# Substitutions in a minibinder against phosphoglycolate phosphatase

The target, phosphoglycolate phosphatase from Verrucomicrobiota: MKLLLAGSVTEIDLIVFDCDGVLLDTMPAKIEAFRTWVPEKHADLRDAFMEYIMTGFGFSRMYHIEHFYNQLVGQSTDPTFIHAEVDRFSSICEPLVAAAPWRTGSREFVQRCIEAGIKRYVLSGTPQQPLEEMLASSGGDQLFDVIIGAPPLKPQSMDRIMAETAISPERTLFVGDANADQQAALHVGAHFVYMPSEAERPKAEILTETEDLRTLLL

The starting minibinder, 93 residues long: MSELEEHREFVAERIRELGDDGDHHWRAALHGLEKAAGDSPEDRESVEELREEKEGEYENIEELIFAAVERIFGEDEEAEIAALQAIYRALSF

Folding the sequences together gives this model.
């Protein structure tokens, strides 16, 4: 399949996709989960909490929930109470993430890859079972040849993918939104396309960047 | 690499992404251990003992967490993996 990469036409035989922020727009669902989680008795703090959340995407749910009680409510809380509140967040978050919409243009791009007969892998830091469920809920589970989640780390999984497919790195594309994705592509010498998201920008040079994968089509 | 080792490395990578906050990482680990202990009175008591023993200094937070998981669940690899998964969830956004 011919794709426009770094202003040049490149022949690609394998595409490896991250899921979160690339295929599925899961970050708005996670942000909405924090908004919904805010207890009704503290509804007056919701706007302040959401302002804080918008500055802390790299932090854990436990860290944010602790911040809410310790800093916004201004109360010291015992671990059992925090545990229950983290669990309540998780019960809100999981259904919202499972219902996350496709990132604009990504489903159409994957369909074009199917029509071109190229190999399509998902490689995500999301644990295997939730990843499969999330893709199934979105109608995407049948669009990929292989779906790989955690625990295997992305560079090691890329080594496995390259060995199994026997496709050269120069004919391989990794599509990602984070530094871990760029490092996995660099590890095997594959092409990398950056999709901007709420995640921190990758550290190495970015040669191709797009908010809509359809822009790579000729 | 074994399945157990892969789960350990997955947790370790997330800890490195979050940075040098051993106190936070230990609280998240205790949360995940409590989830894995469920309704078991023996396992819950073991988690509480860990909470009381470790206040303050975390020279190697990854080794401390993995040793805690092994101490409580080490006779059942499936239970060790479940505990690591629960810890990872607490460390997630």

The site spanned target helices and loops. Binder helix 1 lay against the target loop from Ala150 to Leu153, while helix 2 ran past target Ser60, Met62, Glu66, His83 and Asp87. In helix 5, binder Arg89 paired with target Glu94. The binder's last residue, Phe93, sat among target Met27, Lys30, Phe34, Phe57 and His64.

All structures and binding effects here were computed, not measured. Each design was made from, and compared with, the best sequence so far, called the parent sequence.

## Design 1: E6L, A28F, F93D

With E6L, A28F and F93D, the binder ranked far below the parent sequence in predicted binding. It could not be placed reliably on the target. Binder Glu6 had formed a salt bridge with target Arg160, Ala28 had grazed target Met62, and Phe93 had occupied a largely hydrophobic pocket. A lost charge pair, added bulk or a carboxylate in that pocket could each have hurt.

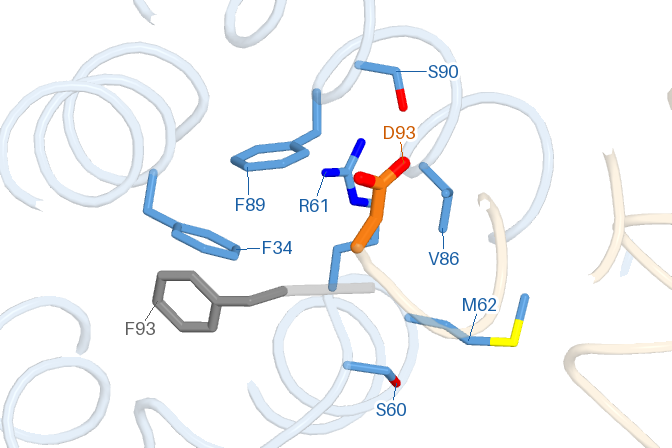
F93D laid onto the earlier pose near target Phe34, Arg61 and Met62, with the old side chain gray, the new one orange and target residues blue. Only one of the repeated predictions is pictured each time, with dashes for its possible hydrogen bonds; the description keeps to bonds found in a majority of the models.

## Design 2: H31N, K35H

The H31N and K35H variant was predicted to lose much of its affinity. No dependable complex emerged. In the parent's helix 2, His31 had rested against target Met62, His83 and Val86, and Lys35 had paired with target Asp87. Asparagine offers less surface and histidine is mostly uncharged, so both contacts may have suffered.

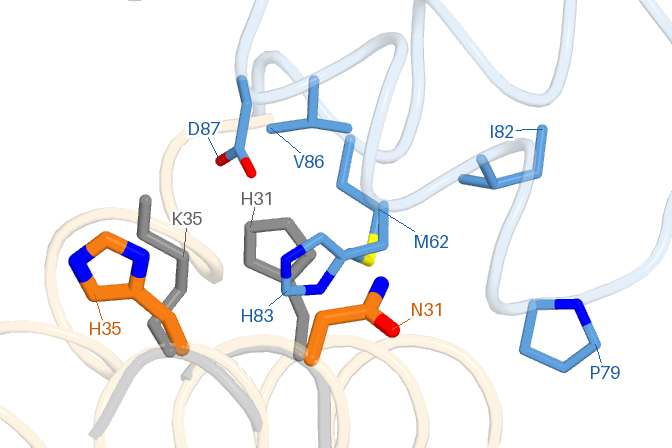
H31N and K35H laid onto the earlier pose near target Met62, His83, Val86 and Asp87.

## Design 3: F10E, H24Y

For F10E and H24Y, the computed binding outlook was strongly negative. The binder's placement became uncertain. Its Phe10 had covered target Gly125, Ala150 and Pro151, a surface with little to offer a charge. Its His24 had hydrogen-bonded to target Ser60 beside Tyr63, a geometry the longer tyrosine might not reproduce.

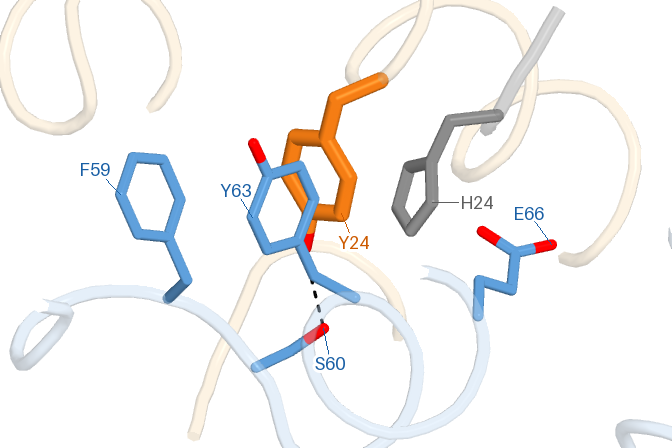
H24Y with target Phe59, Ser60, Tyr63 and Glu66.

## Design 4: L18Q, L50A

The L18Q and L50A variant showed better predicted binding. In binder helix 1, Leu18 had leaned on target Phe59, whereas Gln18 only skimmed that loop. Position 50, in helix 3, had no lasting target contact with either side chain. Binder His24 gained contact with target Met62, while binder Arg14 lost its hydrogen bond to the backbone of target Gly58. These mixed changes did not clearly explain the gain. Both substitutions were carried forward.

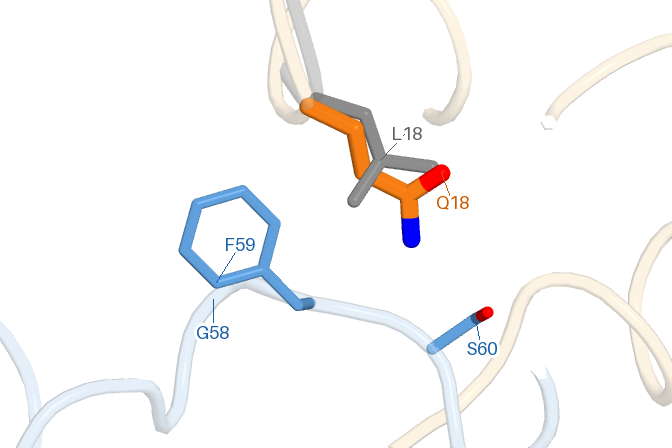
L18Q beside target Gly58, Phe59 and Ser60.

## Design 5: S92D

With S92D, the binder ranked alongside the parent sequence in predicted binding. In the binder's terminal loop, Asp92 kept serine's backbone hydrogen bonds to target Arg61 and added salt bridges to target Lys30 and Arg61. The cost of stripping water from these charges may have cancelled their attraction. Ser92 stayed.

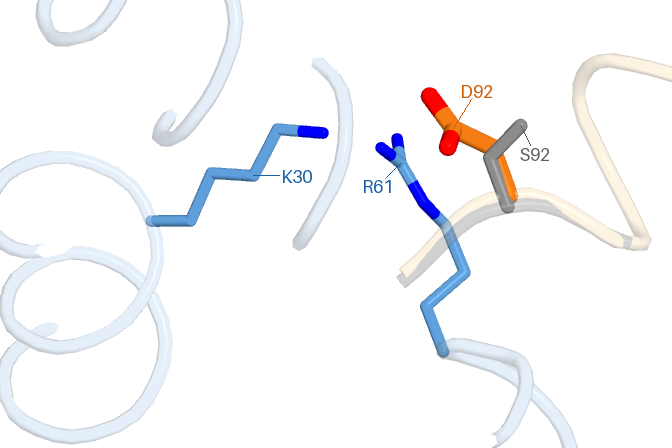
S92D with target Lys30 and Arg61.

## Design 6: E13Q, Q18R, F93L

The E13Q, Q18R and F93L variant was expected to lose affinity heavily. No trustworthy bound arrangement was found. Binder Glu13 had touched target Leu153, and Gln18 had lain lightly against the target's Phe59 loop. Leucine at binder position 93 kept hydrophobic character but perhaps filled the pocket less well than a ring, although the other substitutions could also have been responsible.

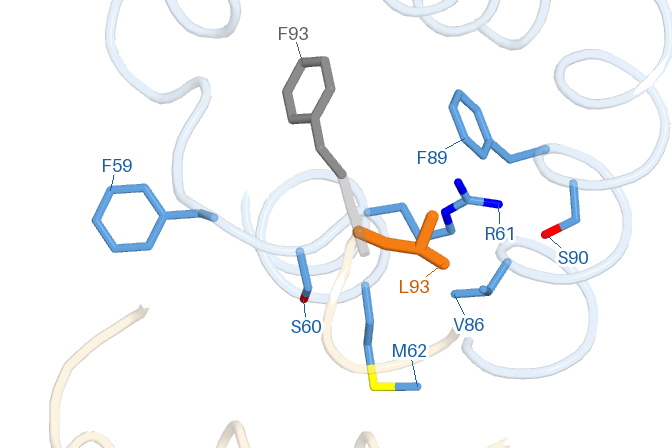
F93L laid onto the earlier pose near target Phe59, Arg61, Met62 and Val86.

## Design 7: E9M, D21A, L91S

For E9M, D21A and L91S, the predicted binding outlook was sharply negative. Binder Met9 retained contact with target Leu153, Ala21 settled against target Tyr63, and Ser91, like leucine, only brushed target Ser60. Binder Lys35 lost its packing against target Asp87. Such modest shifts did not explain so large a drop, which may instead have reflected a less stable binder fold.

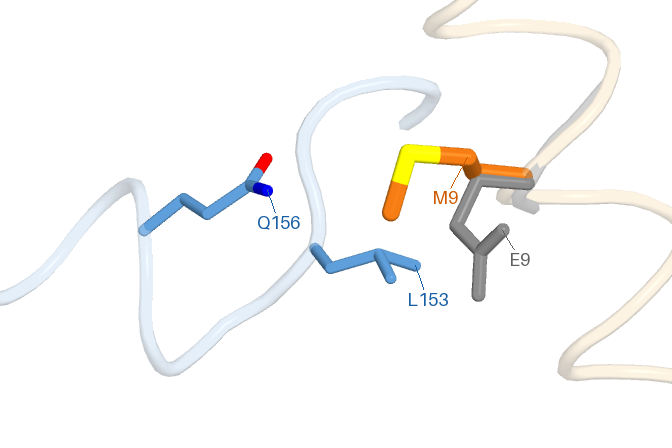
E9M beside target Leu153 and Gln156.

## Design 8: H7M, Y88H, L91M

The H7M, Y88H and L91M variant showed essentially unchanged predicted binding. Binder Met7 met target Pro151 as histidine had. In helix 5, His88 gave up tyrosine's faint contact with target Gly125 and Pro127, and Met91 remained at the fringe of target Ser60. The main interactions apparently survived, and the parent sequence was retained.

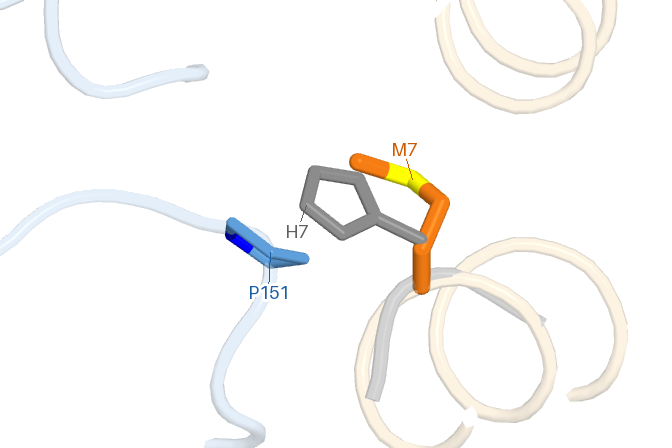
H7M next to target Pro151.

## Design 9: E9P, F93I

With E9P and F93I, the binder fell far below the parent sequence in computed binding. Binder Ile93 reached target Lys30, Phe57 and Gly58 but lost Met27, Phe34 and His64, suggesting a poorly filled pocket. Binder Pro9 still touched target Leu153, though proline lacks a backbone NH and may have disturbed helix 1. New hydrogen bonds from binder Gln18 to the target backbone at Gly58 and Ser60 evidently did not compensate.

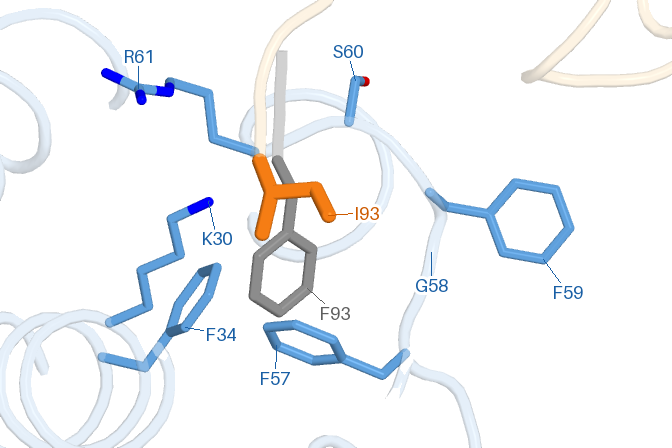
F93I among target Lys30, Phe34, Phe57 and Gly58.

## Design 10: H31Y

The H31Y variant was predicted to gain affinity. In the parent's helix 2, His31 had contacted target Met62, His83 and Val86 and hydrogen-bonded to Asp87. Tyrosine preserved all of this and also pressed against target Asp87, although binder Lys35 lost its own packing there. The larger ring probably covered the target helix better while still offering a polar group. H31Y joined the parent sequence.

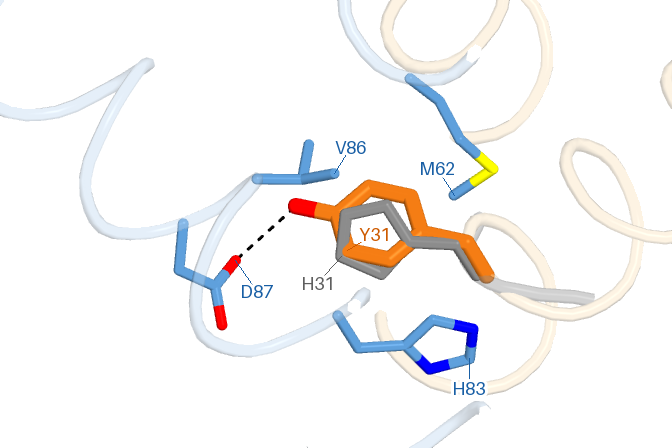
H31Y with target Met62, His83, Val86 and Asp87.

## Design 11: V11L, I72V, E75D

For V11L, I72V and E75D, the computed binding outlook was positive. None of these binder positions, in helix 1, helix 4 and a loop respectively, touched the target consistently before or after. Elsewhere, binder Arg89 gained a backbone hydrogen bond with target Arg61, Ala90 gained one with target Met62, and Leu91 closed against target Ser60. Binder Arg51 lost contact with target Pro79. Internal repacking may have seated helix 5 better, but no single substitution could be credited. All three were kept.

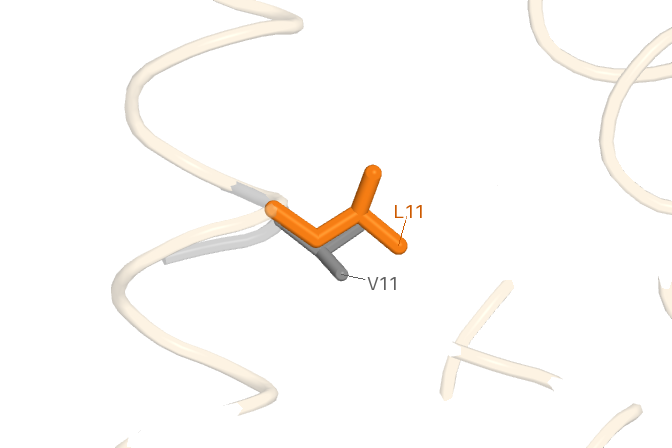
V11L, with no target residue near enough to draw.

## Design 12: R89D

The R89D variant showed much poorer predicted binding. Its position on the target could not be established. Binder Arg89 had formed a salt bridge with target Glu94, so a short, negative aspartate probably replaced attraction with repulsion.

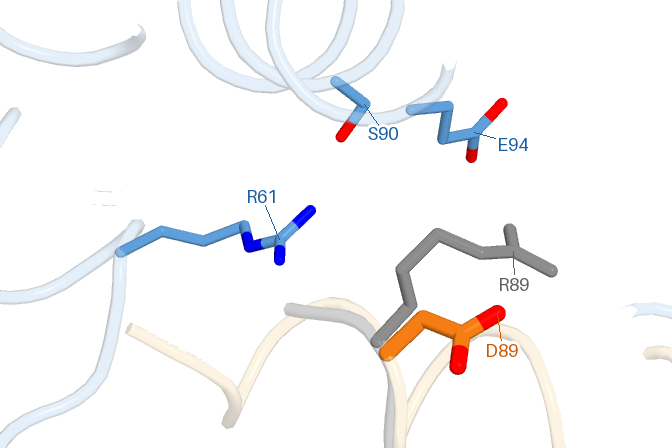
R89D laid onto the earlier pose near target Arg61, Ser90 and Glu94.

## Design 13: F10Q, Y31F, I87L

With F10Q, Y31F and I87L, the binder ranked far beneath the parent sequence in modelled binding. The complex was too uncertain to interpret. Binder Gln10 lacked the ring that had covered target Gly125, Ala150 and Pro151, and Phe31 lacked a hydroxyl to bond with target Asp87. Either loss could have mattered, as could an internal effect of replacing binder Ile87, which had made no persistent target contact.

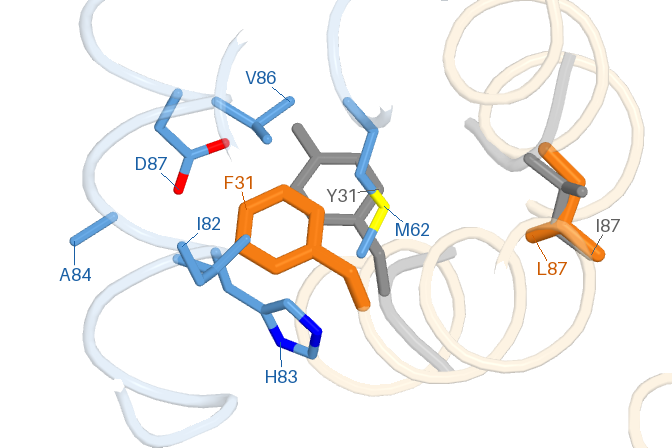
Y31F and I87L laid onto the earlier pose near target Met62, His83, Val86 and Asp87.

## Design 14: E9D

The E9D variant was expected to keep about the same affinity as the parent sequence. Binder Glu9 by now only grazed target Leu153, and aspartate did likewise. Shortening a peripheral side chain while preserving its charge seemed to matter little, and Glu9 stayed.

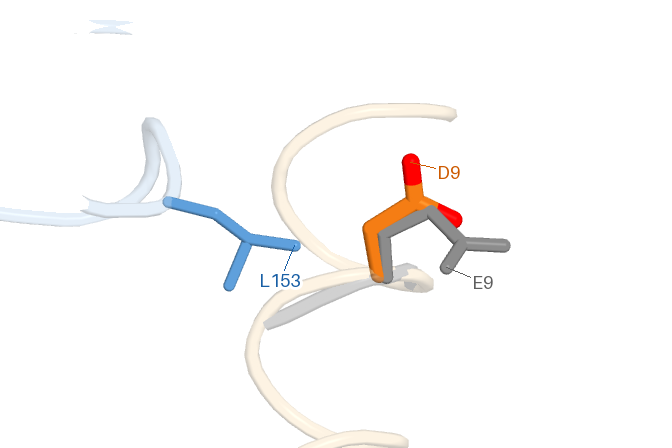
E9D beside target Leu153.

## Design 15: L91Q, F93G

For L91Q and F93G, the modelled binding outlook was strongly negative. Binder Gly93 kept the backbone hydrogen bond to target Arg61 but lost all the pocket contacts, which in this parent included target Ile53. Binder Gln91 loosened from target Ser60, while Tyr88 gained contact with target Pro127. The emptied pocket was the likeliest cause, though it was not tested alone.

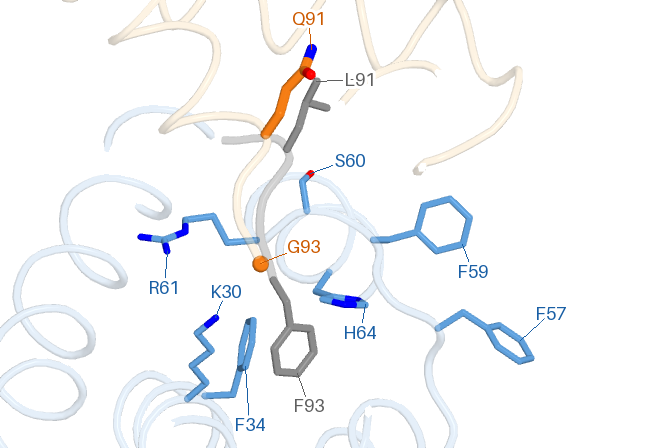
F93G and L91Q with target Lys30, Phe34, Phe57, Ser60 and His64.

## Design 16: R27W, R89D

The R27W and R89D variant showed poorer predicted binding. Binder Asp89 lost the salt bridge to target Glu94 and scarcely reached target Arg61. In helix 2, Trp27 traded arginine's salt bridge with target Glu66 for packing against target Glu66, Asp78, Pro79 and Ile82, plus a backbone hydrogen bond with His83. Binder His24 also gained a hydrogen bond to target Glu66. The drop was milder than with R89D alone, suggesting partial compensation by tryptophan.

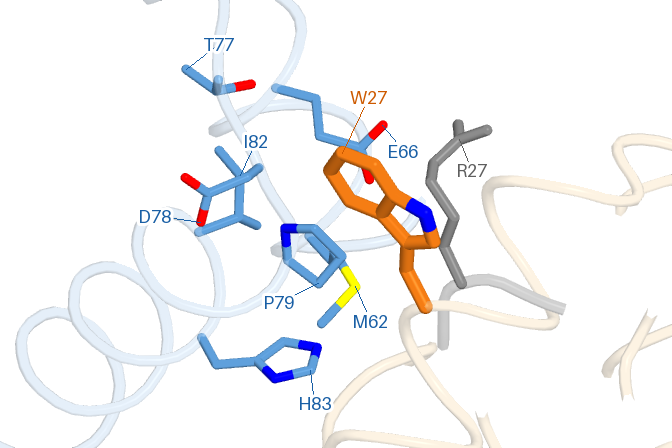
R27W with target Glu66, Asp78, Pro79, Ile82 and His83.

## Design 17: R14L

With R14L, the binder ranked level with the parent sequence in predicted binding. In helix 1, Arg14 had only skimmed target Gly58 and Phe59, and leucine made no sustained contact. With arginine's hydrogen bond already lost in design 4, there was probably little left to lose. The substitution was not adopted.

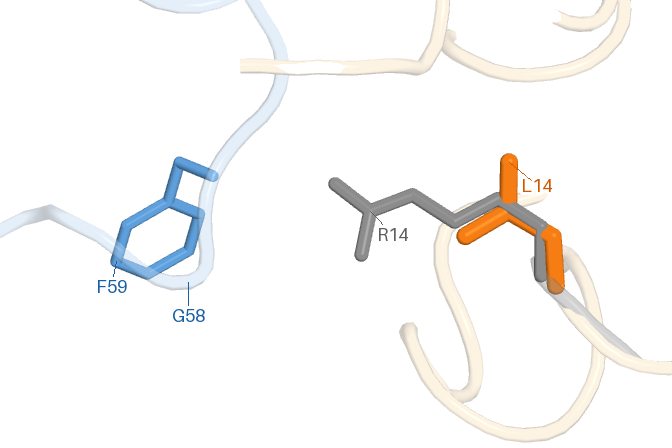
R14L near target Gly58 and Phe59.

## Design 18: F93E

The F93E variant was predicted to lose a great deal of affinity. Binder Glu93 held the backbone hydrogen bond to target Arg61 but none of the ring's contacts with target Met27, Lys30, Phe34, Ile53, Phe57 and His64. This substitution isolated position 93, and suggested that a charged side chain could not stand in for hydrophobic packing there.

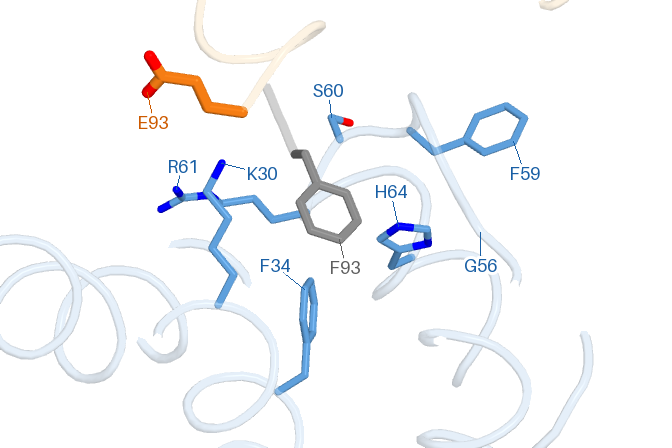
F93E with target Lys30, Phe34, Arg61 and His64.

## The resulting binder

Design 11 was the best overall, with far better predicted binding than the start and a confidently modelled interface. It carried V11L, L18Q, H31Y, L50A, I72V and E75D.

Its sequence: MSELEEHREFLAERIREQGDDGDHHWRAALYGLEKAAGDSPEDRESVEEAREEKEGEYENIEELIFAAVERVFGDDEEAEIAALQAIYRALSF

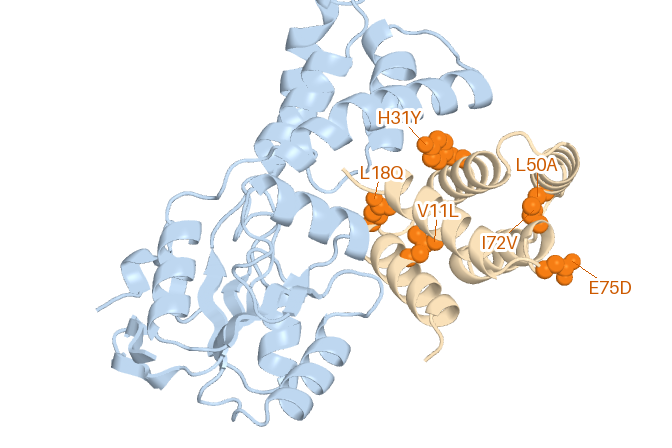
The whole final complex, with the target pale blue, the binder pale orange and side chains that differ from the start as orange spheres.

## What this target wants from a binder

The predictions favored phenylalanine at binder position 93, in the pocket around target Phe34 and Phe57. Every design that replaced it fared far worse, even with leucine or isoleucine, though only glutamate was tested alone. They also favored a positive side chain, arginine, at 89 opposite target Glu94, and tyrosine at 31, offering a ring to target His83 and Val86 and a hydrogen bond to Asp87.

With less direct evidence, they favored keeping binder Phe10 against target Pro151, His24 bonded to target Ser60, and Lys35 paired with target Asp87. Binder Arg27 paired with target Glu66, though tryptophan there remained an untested option on its own. Backbone hydrogen bonds held the binder's last residues against target Ser60 to Met62, and conservative substitutions away from the interface appeared to improve that fit.

Binder positions 7, 9, 14 and 92 tolerated some changes without benefit, even when salt bridges were added. The predictions argued against acidic residues at 89 or 93 and, more tentatively, against smaller side chains at 93, polar ones at 10 or 91, and proline within helix 1.